How does a small helical protein hold on to a surface that mixes greasy and charged side chains? The site considered here, on the Holliday junction branch migration protein RuvA from Alistipes, sets proline, leucine and methionine close to arginine, lysine and glutamate. A binder has to cover the first group without stranding the second away from water.

Target sequence: MYEYISGPVAEVAPAYAVIDAGGVGYYLHISLETFSAIEHTETARLYVHYVVREDAQLLYGFATKTERELFRHLISVSGVGGNTARMILSTYSPRELQGIITSGNAVLLKNVKGLGLKTAQKIIVELSGKLMAPGADDG

Starting binder, 74 residues: QRRETRRRNRRLLREARREFRRQRRRFPGRRAEIERLLDPLDRRFPGGEDVDEEELMQYIVDQFIVLRYIIRNQ

Predicted complex (target, then binder):
């Protein structure tokens, strides 16, 4: 269970980053938003969403906890997987996405490649109330 | 099941290529960079068969993210 991975940025590209932590290079799938945040940094801390499947282990990396929270909300919607969520977060910034969802703008959300109208509507219906809630404060 | 997977893979590749060509037309100043995404797609997955569908989808999404980077930063 990884909360974050922190260290030198060994490699960075629009779709992935490699963080060197303690001599281990961790390959993390990222969004364009996260790429923009770390593309010129020497070190980074990427918050992680970890997926384990029978034949694969995937690390998704995020520059902020807010972006990771949005990612987790997105993948909670039926028909939205990690790759679709990465595409959404690579098309719109977190603030833009929150506005699109809360305003119900399915047309703008459908601009995301790989996202059908039915799934875009589902995202709006399921998430508009959740994104309007107070911040995720456990305390 | 293999026949249906190959058919889906071919459809995914066809749709990705169509989209890259569309964006190439929309952004003629970035043509060379967009063509660098198209050329490996054709060579790496000729016909699209005999590849794991999830790996193909991940590759295509990675390429779309690079495409978004190209057209965002002109």
């Amino acid at each position: 269970m990884y909360e974050y991975i922190s260290g030198p940025v060994a490699e960075v590209a629009p779709a992935y980053a490699v963080i060197d932590a303690g001599g281990v290079g961790y390959y993390l799938h990222i969004s364009l938003e996260t790429f923009s945040a770390i593309e010129h940094t020497e070190t980074a801390r990427l918050y992680v969403h970890y997926v384990v499947r029978e034949d694969a282990q995937l690390l998704y990396g995020f520059a902020t906890k807010t972006e990771r929270e949005l990612f987790r909300h997105l993948i909670s919607v039926s028909g939205v997987g990690g790759n679709t969520a990465r595409m959404i977060l690579s098309t719109y910034s977190p603030r833009e996405l929150q506005g699109i969802i809360t305003s119900g703008n399915a047309v703008l959300l459908k601009n995301v490649k790989g996202l059908g109208l039915k799934t875009a509507q589902k995202i709006i219906v399921e998430l508009s109330g959740k994104l309007m809630a107070p911040g995720a404060d456990d305390g | 099941q293999r026949r249906e997977t190959r058919r889906r893979n071919r459809r995914l590749l066809r749709e990705a290529r169509r989209e890259f060509r569309r964006q190439r037309r929309r952004f003629p100043g970035r043509r060379a960079e967009i063509e660098r995404l198209l050329d490996p797609l054709d060579r790496r997955f000729p016909g699209g068969e005999d590849v794991d569908e999830e790996e193909l989808m991940q590759y295509i999404v990675d390429q779309f993210i690079v495409l978004r980077y190209i057209i965002r930063n002109q």

The starting minibinder meets RuvA mainly through its third helix, with a little help from its first. Each design adds mutations to the incumbent, the best binder so far, and is compared with it. All structures and effects here are computed, with no assay behind them.

Problem: What does Q58H+I65D+R72L do to the starting binder?

Solution: Predicted affinity falls sharply, and the binder can no longer be placed reliably. Its Gln58 had hydrogen bonded to target His29, while Ile65 lay against target Pro14, Ala15, Arg86 and Ser90. Arg72 only grazed the surface. Burying aspartate where isoleucine sat is a plausible cause, but without a trustworthy structure the blame is uncertain.

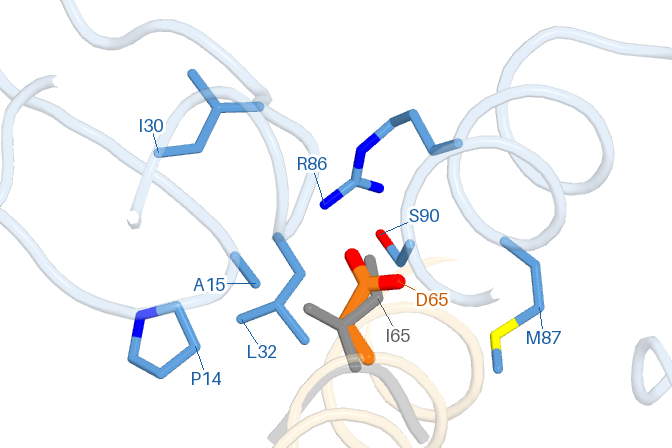
I65D laid onto the earlier design's pose near target Pro14, Ala15, Arg86 and Ser90, with the old side chain gray, the new one orange and target residues blue. Throughout, dashed lines are the polar contacts of just the one model drawn; the discussion ignores those that don't recur across predictions.

Problem: How does E19D+D62I compare with the starting binder?

Solution: It is predicted to be harmful. Binder Asp19 keeps the salt bridge that glutamate made with target Lys113. Ile62 still touches target Ala15, but it cannot pair with target Arg86 as aspartate did. That missing charge partner is the likelier cost.

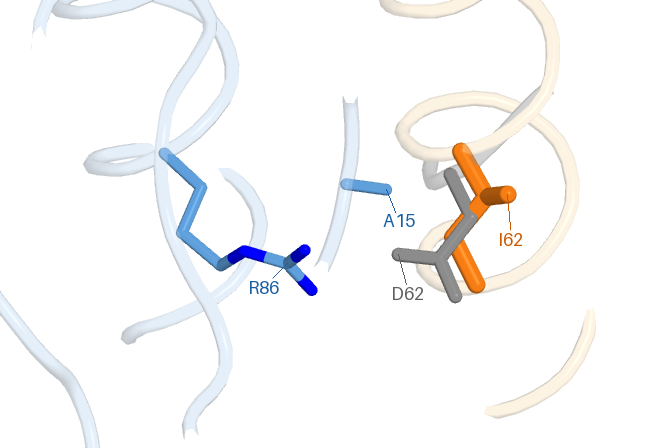
D62I beside target Ala15 and Arg86.

Problem: What happens with V61I+D62W?

Solution: The result is a large predicted loss. Binder Ile61 keeps valine's contact with target Asn83 and adds Met87, but Trp62 gives up the salt bridge to target Arg86. Binder Gln58 also comes away from target His29, suggesting that the extra bulk shifts the helix.

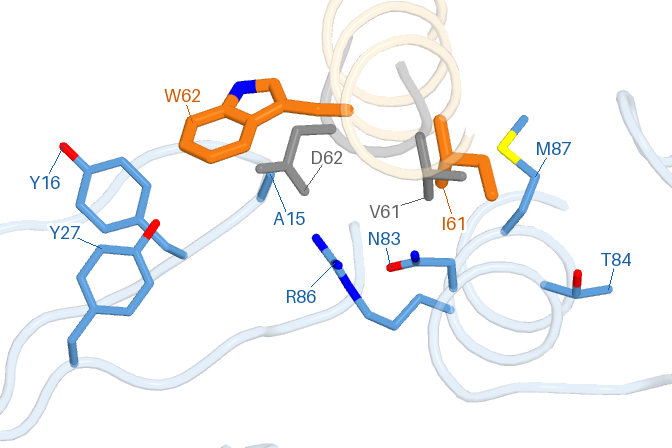
V61I+D62W among target Ala15, Asn83, Arg86 and Met87.

Problem: Where does Q1P+R68L leave the binder?

Solution: Predicted affinity rises, and this design becomes the incumbent. Binder position 1, in a loop, makes no lasting target contact as either residue. Arg68 had rested on target Met87 and Thr91 and hydrogen bonded to the Thr91 backbone. Leu68 sits against Met87 and Ser90, while binder Arg72 now bonds to the backbone of target Ser90 and Thr91. This looks like a useful division of labor, with leucine covering the methionine and another arginine supplying hydrogen bonds, although Q1P may contribute.

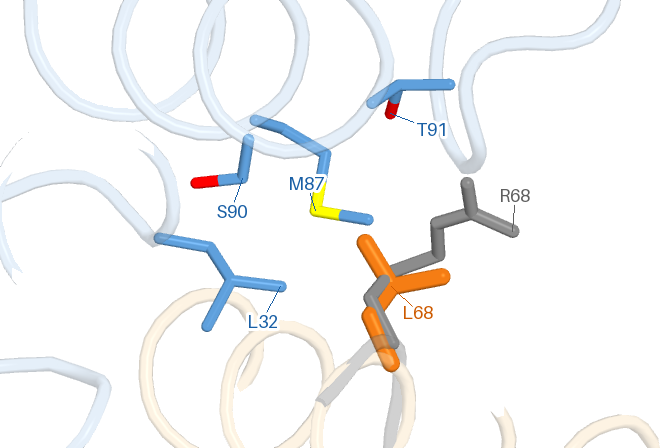
R68L near target Leu32, Met87, Ser90 and Thr91.

Problem: What is the effect of F20L+I60V?

Solution: The pair is predicted to boost binding and is carried forward. Neither binder position, 20 in the first helix or 60 in the third, stays in touch with the target before or after. The contacts do not explain the gain, though smaller side chains might let the binder's own helices fit together differently.

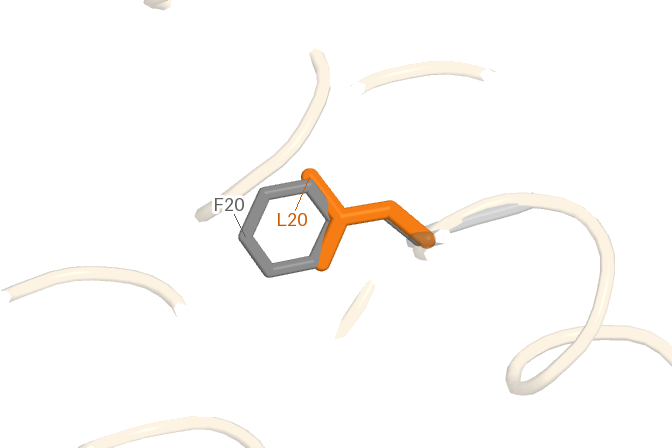
F20L, with no target residue near enough to draw.

Problem: How does the incumbent respond to V61H+D62Y+L68E?

Solution: Its predicted affinity decreases steeply. Binder His61 loses valine's contact with target Met87, Tyr62 cannot form the salt bridge with target Arg86, and Glu68 puts a charge against target Leu32 and Met87. The binder's Glu19 and Gln58 also lose their bonds to target Lys113 and His29, while its second helix picks up new contacts. The whole binder seems to have shifted.

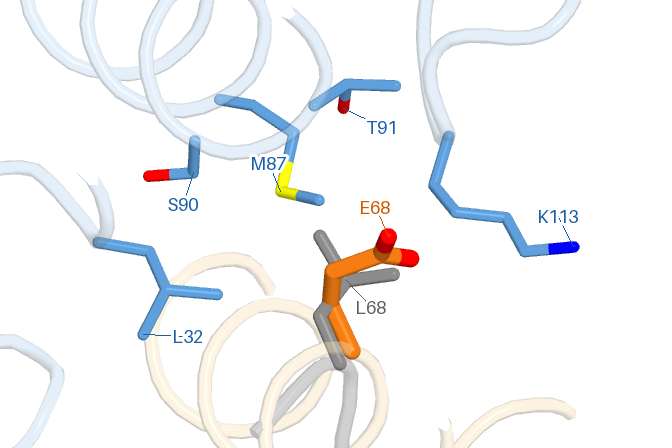
L68E near target Leu32, Met87, Ser90 and Thr91.

Problem: What comes of M57F+L68R?

Solution: A predicted loss. Binder Phe57 settles on target Asn83, which methionine only brushed. The restored Arg68 bonds to the backbone of target Ser90 and Thr91, and binder Arg72 loses those same bonds. The arginines appear to compete for one site, which supports leucine at 68, though Phe57 could share the blame.

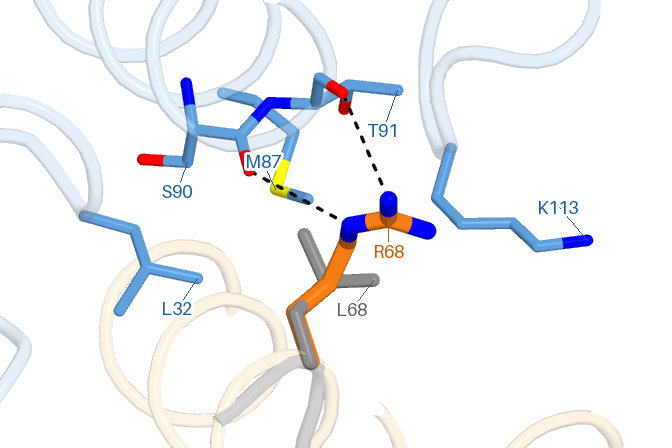
L68R near target Met87, Ser90 and Thr91.

Problem: How does Q58E+V60L+I65A fare?

Solution: It is predicted to be very harmful. Binder Ile65 had reached target Pro14, Ala15, Leu32, Arg86 and Ser90, whereas alanine reaches only Pro14 and Ala15, probably leaving a hollow in the middle of the interface. Glu58 loses glutamine's hydrogen bond to target His29, and Leu60 merely skims target Met87.

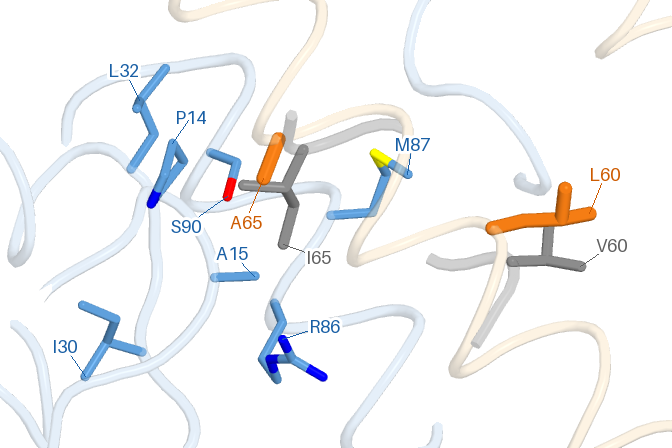
I65A and V60L, with target Pro14, Ala15, Leu32, Arg86 and Met87.

Problem: What follows from L68M+Y69I+R72K?

Solution: Predicted affinity falls a long way. Binder Met68 keeps leucine's contacts and adds target Leu32, and Ile69 meets target Pro14, Leu32 and Phe35 just as tyrosine did. Lys72, however, leaves the surface, abandoning arginine's bonds to the target Ser90 and Thr91 backbone. Positive charge alone seems insufficient here, since lysine lacks arginine's broad array of hydrogen bond donors. The smaller residue at 69 may also cost something.

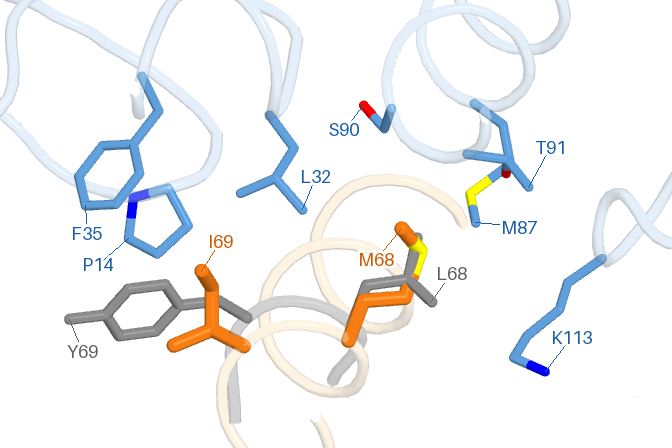
L68M+Y69I against target Pro14, Leu32, Phe35, Met87 and Thr91.

Problem: What does P40G+D42N+V61T change?

Solution: It brings a predicted gain and becomes the incumbent. Binder positions 40 and 42, in the second helix, remain clear of the target. Thr61 keeps valine's contact with target Asn83 but lets go of Met87, and binder Met57 now rests on Asn83 too. Threonine is about the size of valine, and its hydroxyl may suit a polar neighbor, but the credit cannot be separated from the two remote mutations.

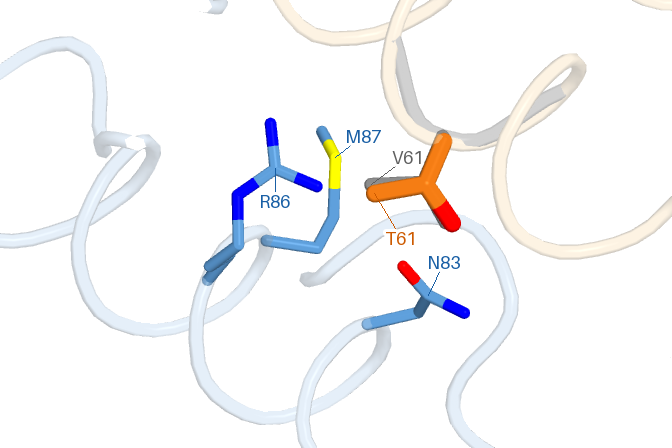
V61T beside target Asn83, Arg86 and Met87.

Problem: How does F64A+I65A+L67I affect the interface?

Solution: It is predicted to diminish binding greatly. Binder Phe64 had spanned target Met87 and Lys113, and alanine keeps only Met87. Ala65 scarcely reaches the patch around target Pro14, Ala15 and Leu32 that isoleucine covered. Ile67 loses leucine's faint touch on target Lys113. Removing so much nonpolar surface from neighboring positions probably leaves the helix little to grip with.

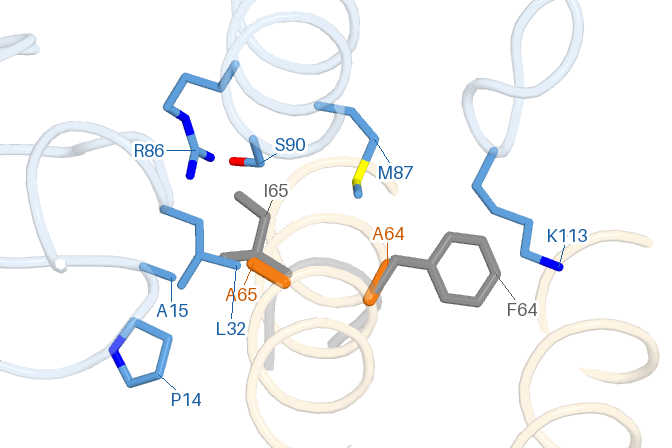
F64A+I65A facing target Pro14, Ala15, Leu32, Met87 and Lys113.

Problem: What is the outcome of E19L+L68F?

Solution: Predicted affinity decreases. Binder Leu19 still lies against target Lys113, but glutamate's salt bridge is gone. Phe68 keeps target Met87 and loses Ser90, and binder Arg72 loses its bond to the target Thr91 backbone. Either the missing charge or an awkwardly large ring could account for the result.

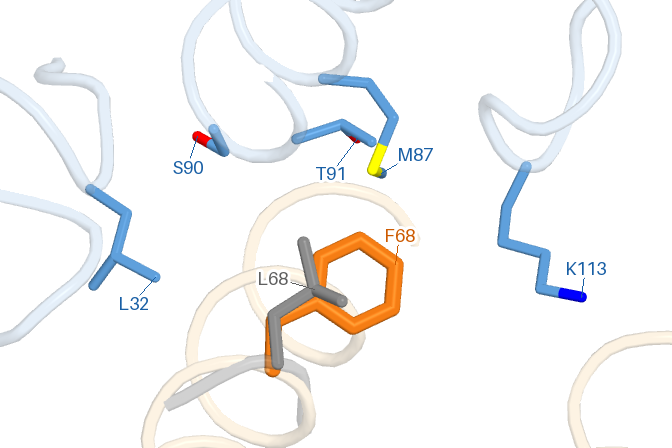
L68F near target Met87, Ser90 and Thr91.

Problem: What does T61Y+I65W+L68V do?

Solution: The predicted loss is severe, and no dependable arrangement of the complex emerges. In the incumbent, binder Thr61 meets target Asn83, Ile65 fits between target Pro14, Ala15, Leu32 and Arg86, and Leu68 covers target Met87 and Ser90. Large rings one helical turn apart may prop the helix off the surface, though there is no reliable structure to confirm this.

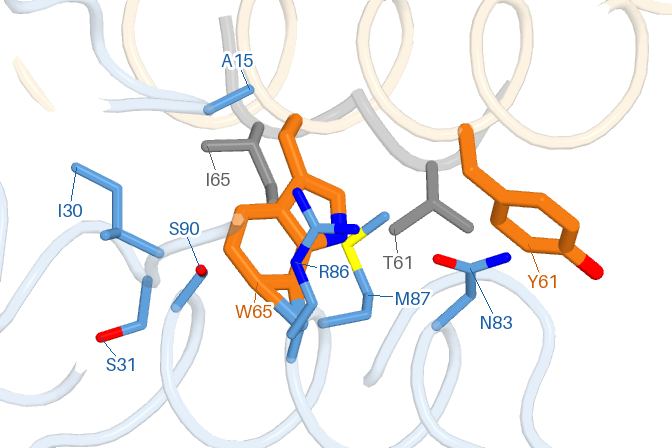
I65W and T61Y near target Ala15, Asn83, Arg86 and Met87.

Problem: Where does D62E+I65V+Y69M land?

Solution: Predicted affinity falls substantially, although the mutations look mild. Binder Glu62 keeps the negative charge yet misses the salt bridge with target Arg86, so side chain length appears to matter. Val65 also loses contact with Arg86. Met69 still covers target Pro14, Leu32 and Phe35, but lacks the hydrogen bond that the incumbent's Tyr69 makes to target Glu39.

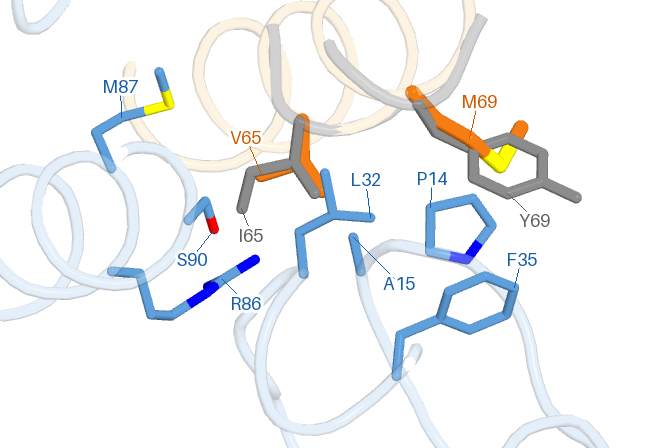
I65V and Y69M near target Pro14, Ala15, Leu32, Phe35 and Arg86.

Problem: What about T61L+Y69L?

Solution: This pair is predicted to be strongly harmful. Binder Leu61 adds target Met87 to its Asn83 contact, and Leu69 keeps tyrosine's nonpolar partners. Hydrogen bonds disappear, however, between binder position 69 and target Glu39, binder Glu54 and target Asn83, and binder Arg72 and the target Thr91 backbone. Extra greasy contact apparently does not make up for them.

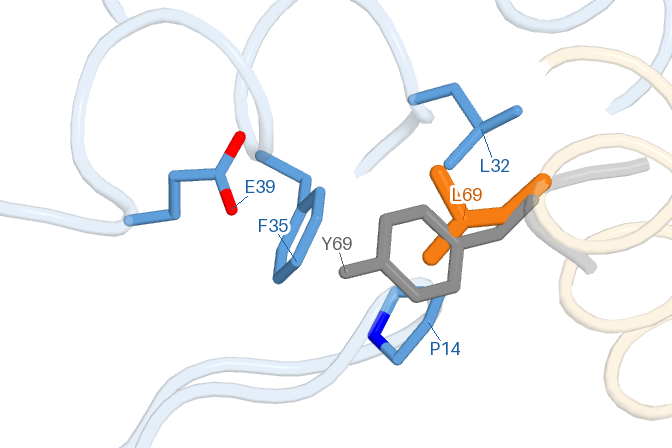
Y69L beside target Pro14, Leu32, Phe35 and Glu39.

Problem: How does Q58F+F64H compare with the incumbent?

Solution: It is predicted to be harmless but no better, so the incumbent stays. Binder Phe58 keeps glutamine's contacts with target His29 and Asn83 and adds the target's Leu58. Binder His64 spans target Met87 and Lys113, as phenylalanine did. The binder's Glu54 and Met57 lose their hold on target Asn83. Both mutated positions may be tolerant, or a gain may be cancelling a loss.

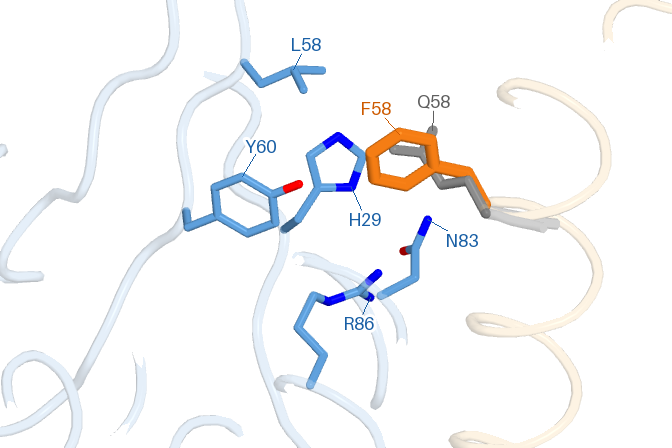
Q58F near target His29, Leu58 and Asn83.

Problem: What happens when the incumbent receives Q58H+I65D?

Solution: Predicted affinity falls drastically, and the binder's placement again becomes uncertain. These mutations appeared in the first design, but here binder Arg72 is intact, so the collapse does not require R72L. Since position 58 has just accepted a ring, the stronger suspect is aspartate in Ile65's largely nonpolar seat by target Pro14, Ala15 and Leu32. Neither mutation is tested alone.

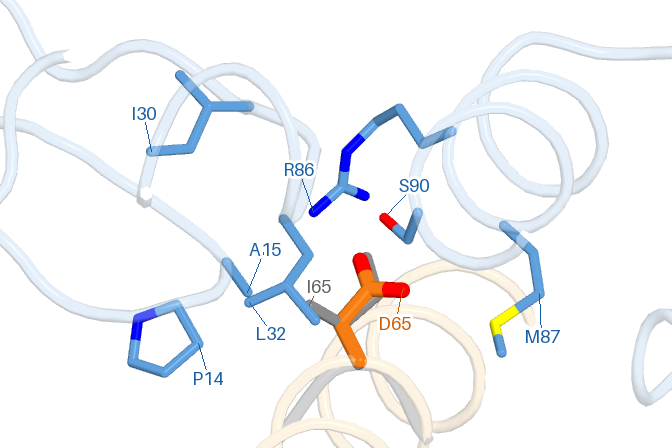
I65D laid onto the earlier design's pose near target Pro14, Ala15, Leu32 and Arg86.

The best design overall is the incumbent established by P40G+D42N+V61T. It carries Q1P+F20L+P40G+D42N+I60V+V61T+R68L relative to the start, with a large predicted gain in affinity and a confidently modelled interface.

Final binder: PRRETRRRNRRLLREARRELRRQRRRFPGRRAEIERLLDGLNRRFPGGEDVDEEELMQYVTDQFIVLLYIIRNQ

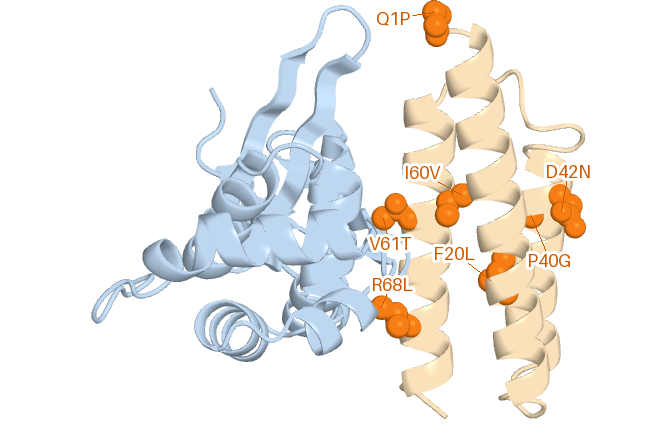
The whole final complex, with the target pale blue, the binder pale orange and side chains that differ from the start as orange spheres.

What does this target want? Every design changes several residues, so the lessons are inferences, but the predictions favor a helix with a closely fitted nonpolar center. That means isoleucine at binder position 65, over target Pro14, Ala15 and Leu32, and leucine at 68, against target Met87 and Ser90. Position 64 seems to suit a ring that spans target Met87 and Lys113. Position 61 fares best with a small branched residue such as threonine beside target Asn83, while 58 appears more forgiving.

Around that center, the predictions favor specific polar partners: binder Asp62 for target Arg86, Tyr69 for target Glu39 and the neighboring nonpolar patch, Arg72 for the target Ser90 and Thr91 backbone, and probably an acid at 19 for target Lys113. They argue against charge at 65 or 68, shrinking or enlarging 65, and bulk at 61 or 62. Even close substitutes deserve caution, because glutamate at 62 and lysine at 72 both keep the charge and lose the modelled interaction.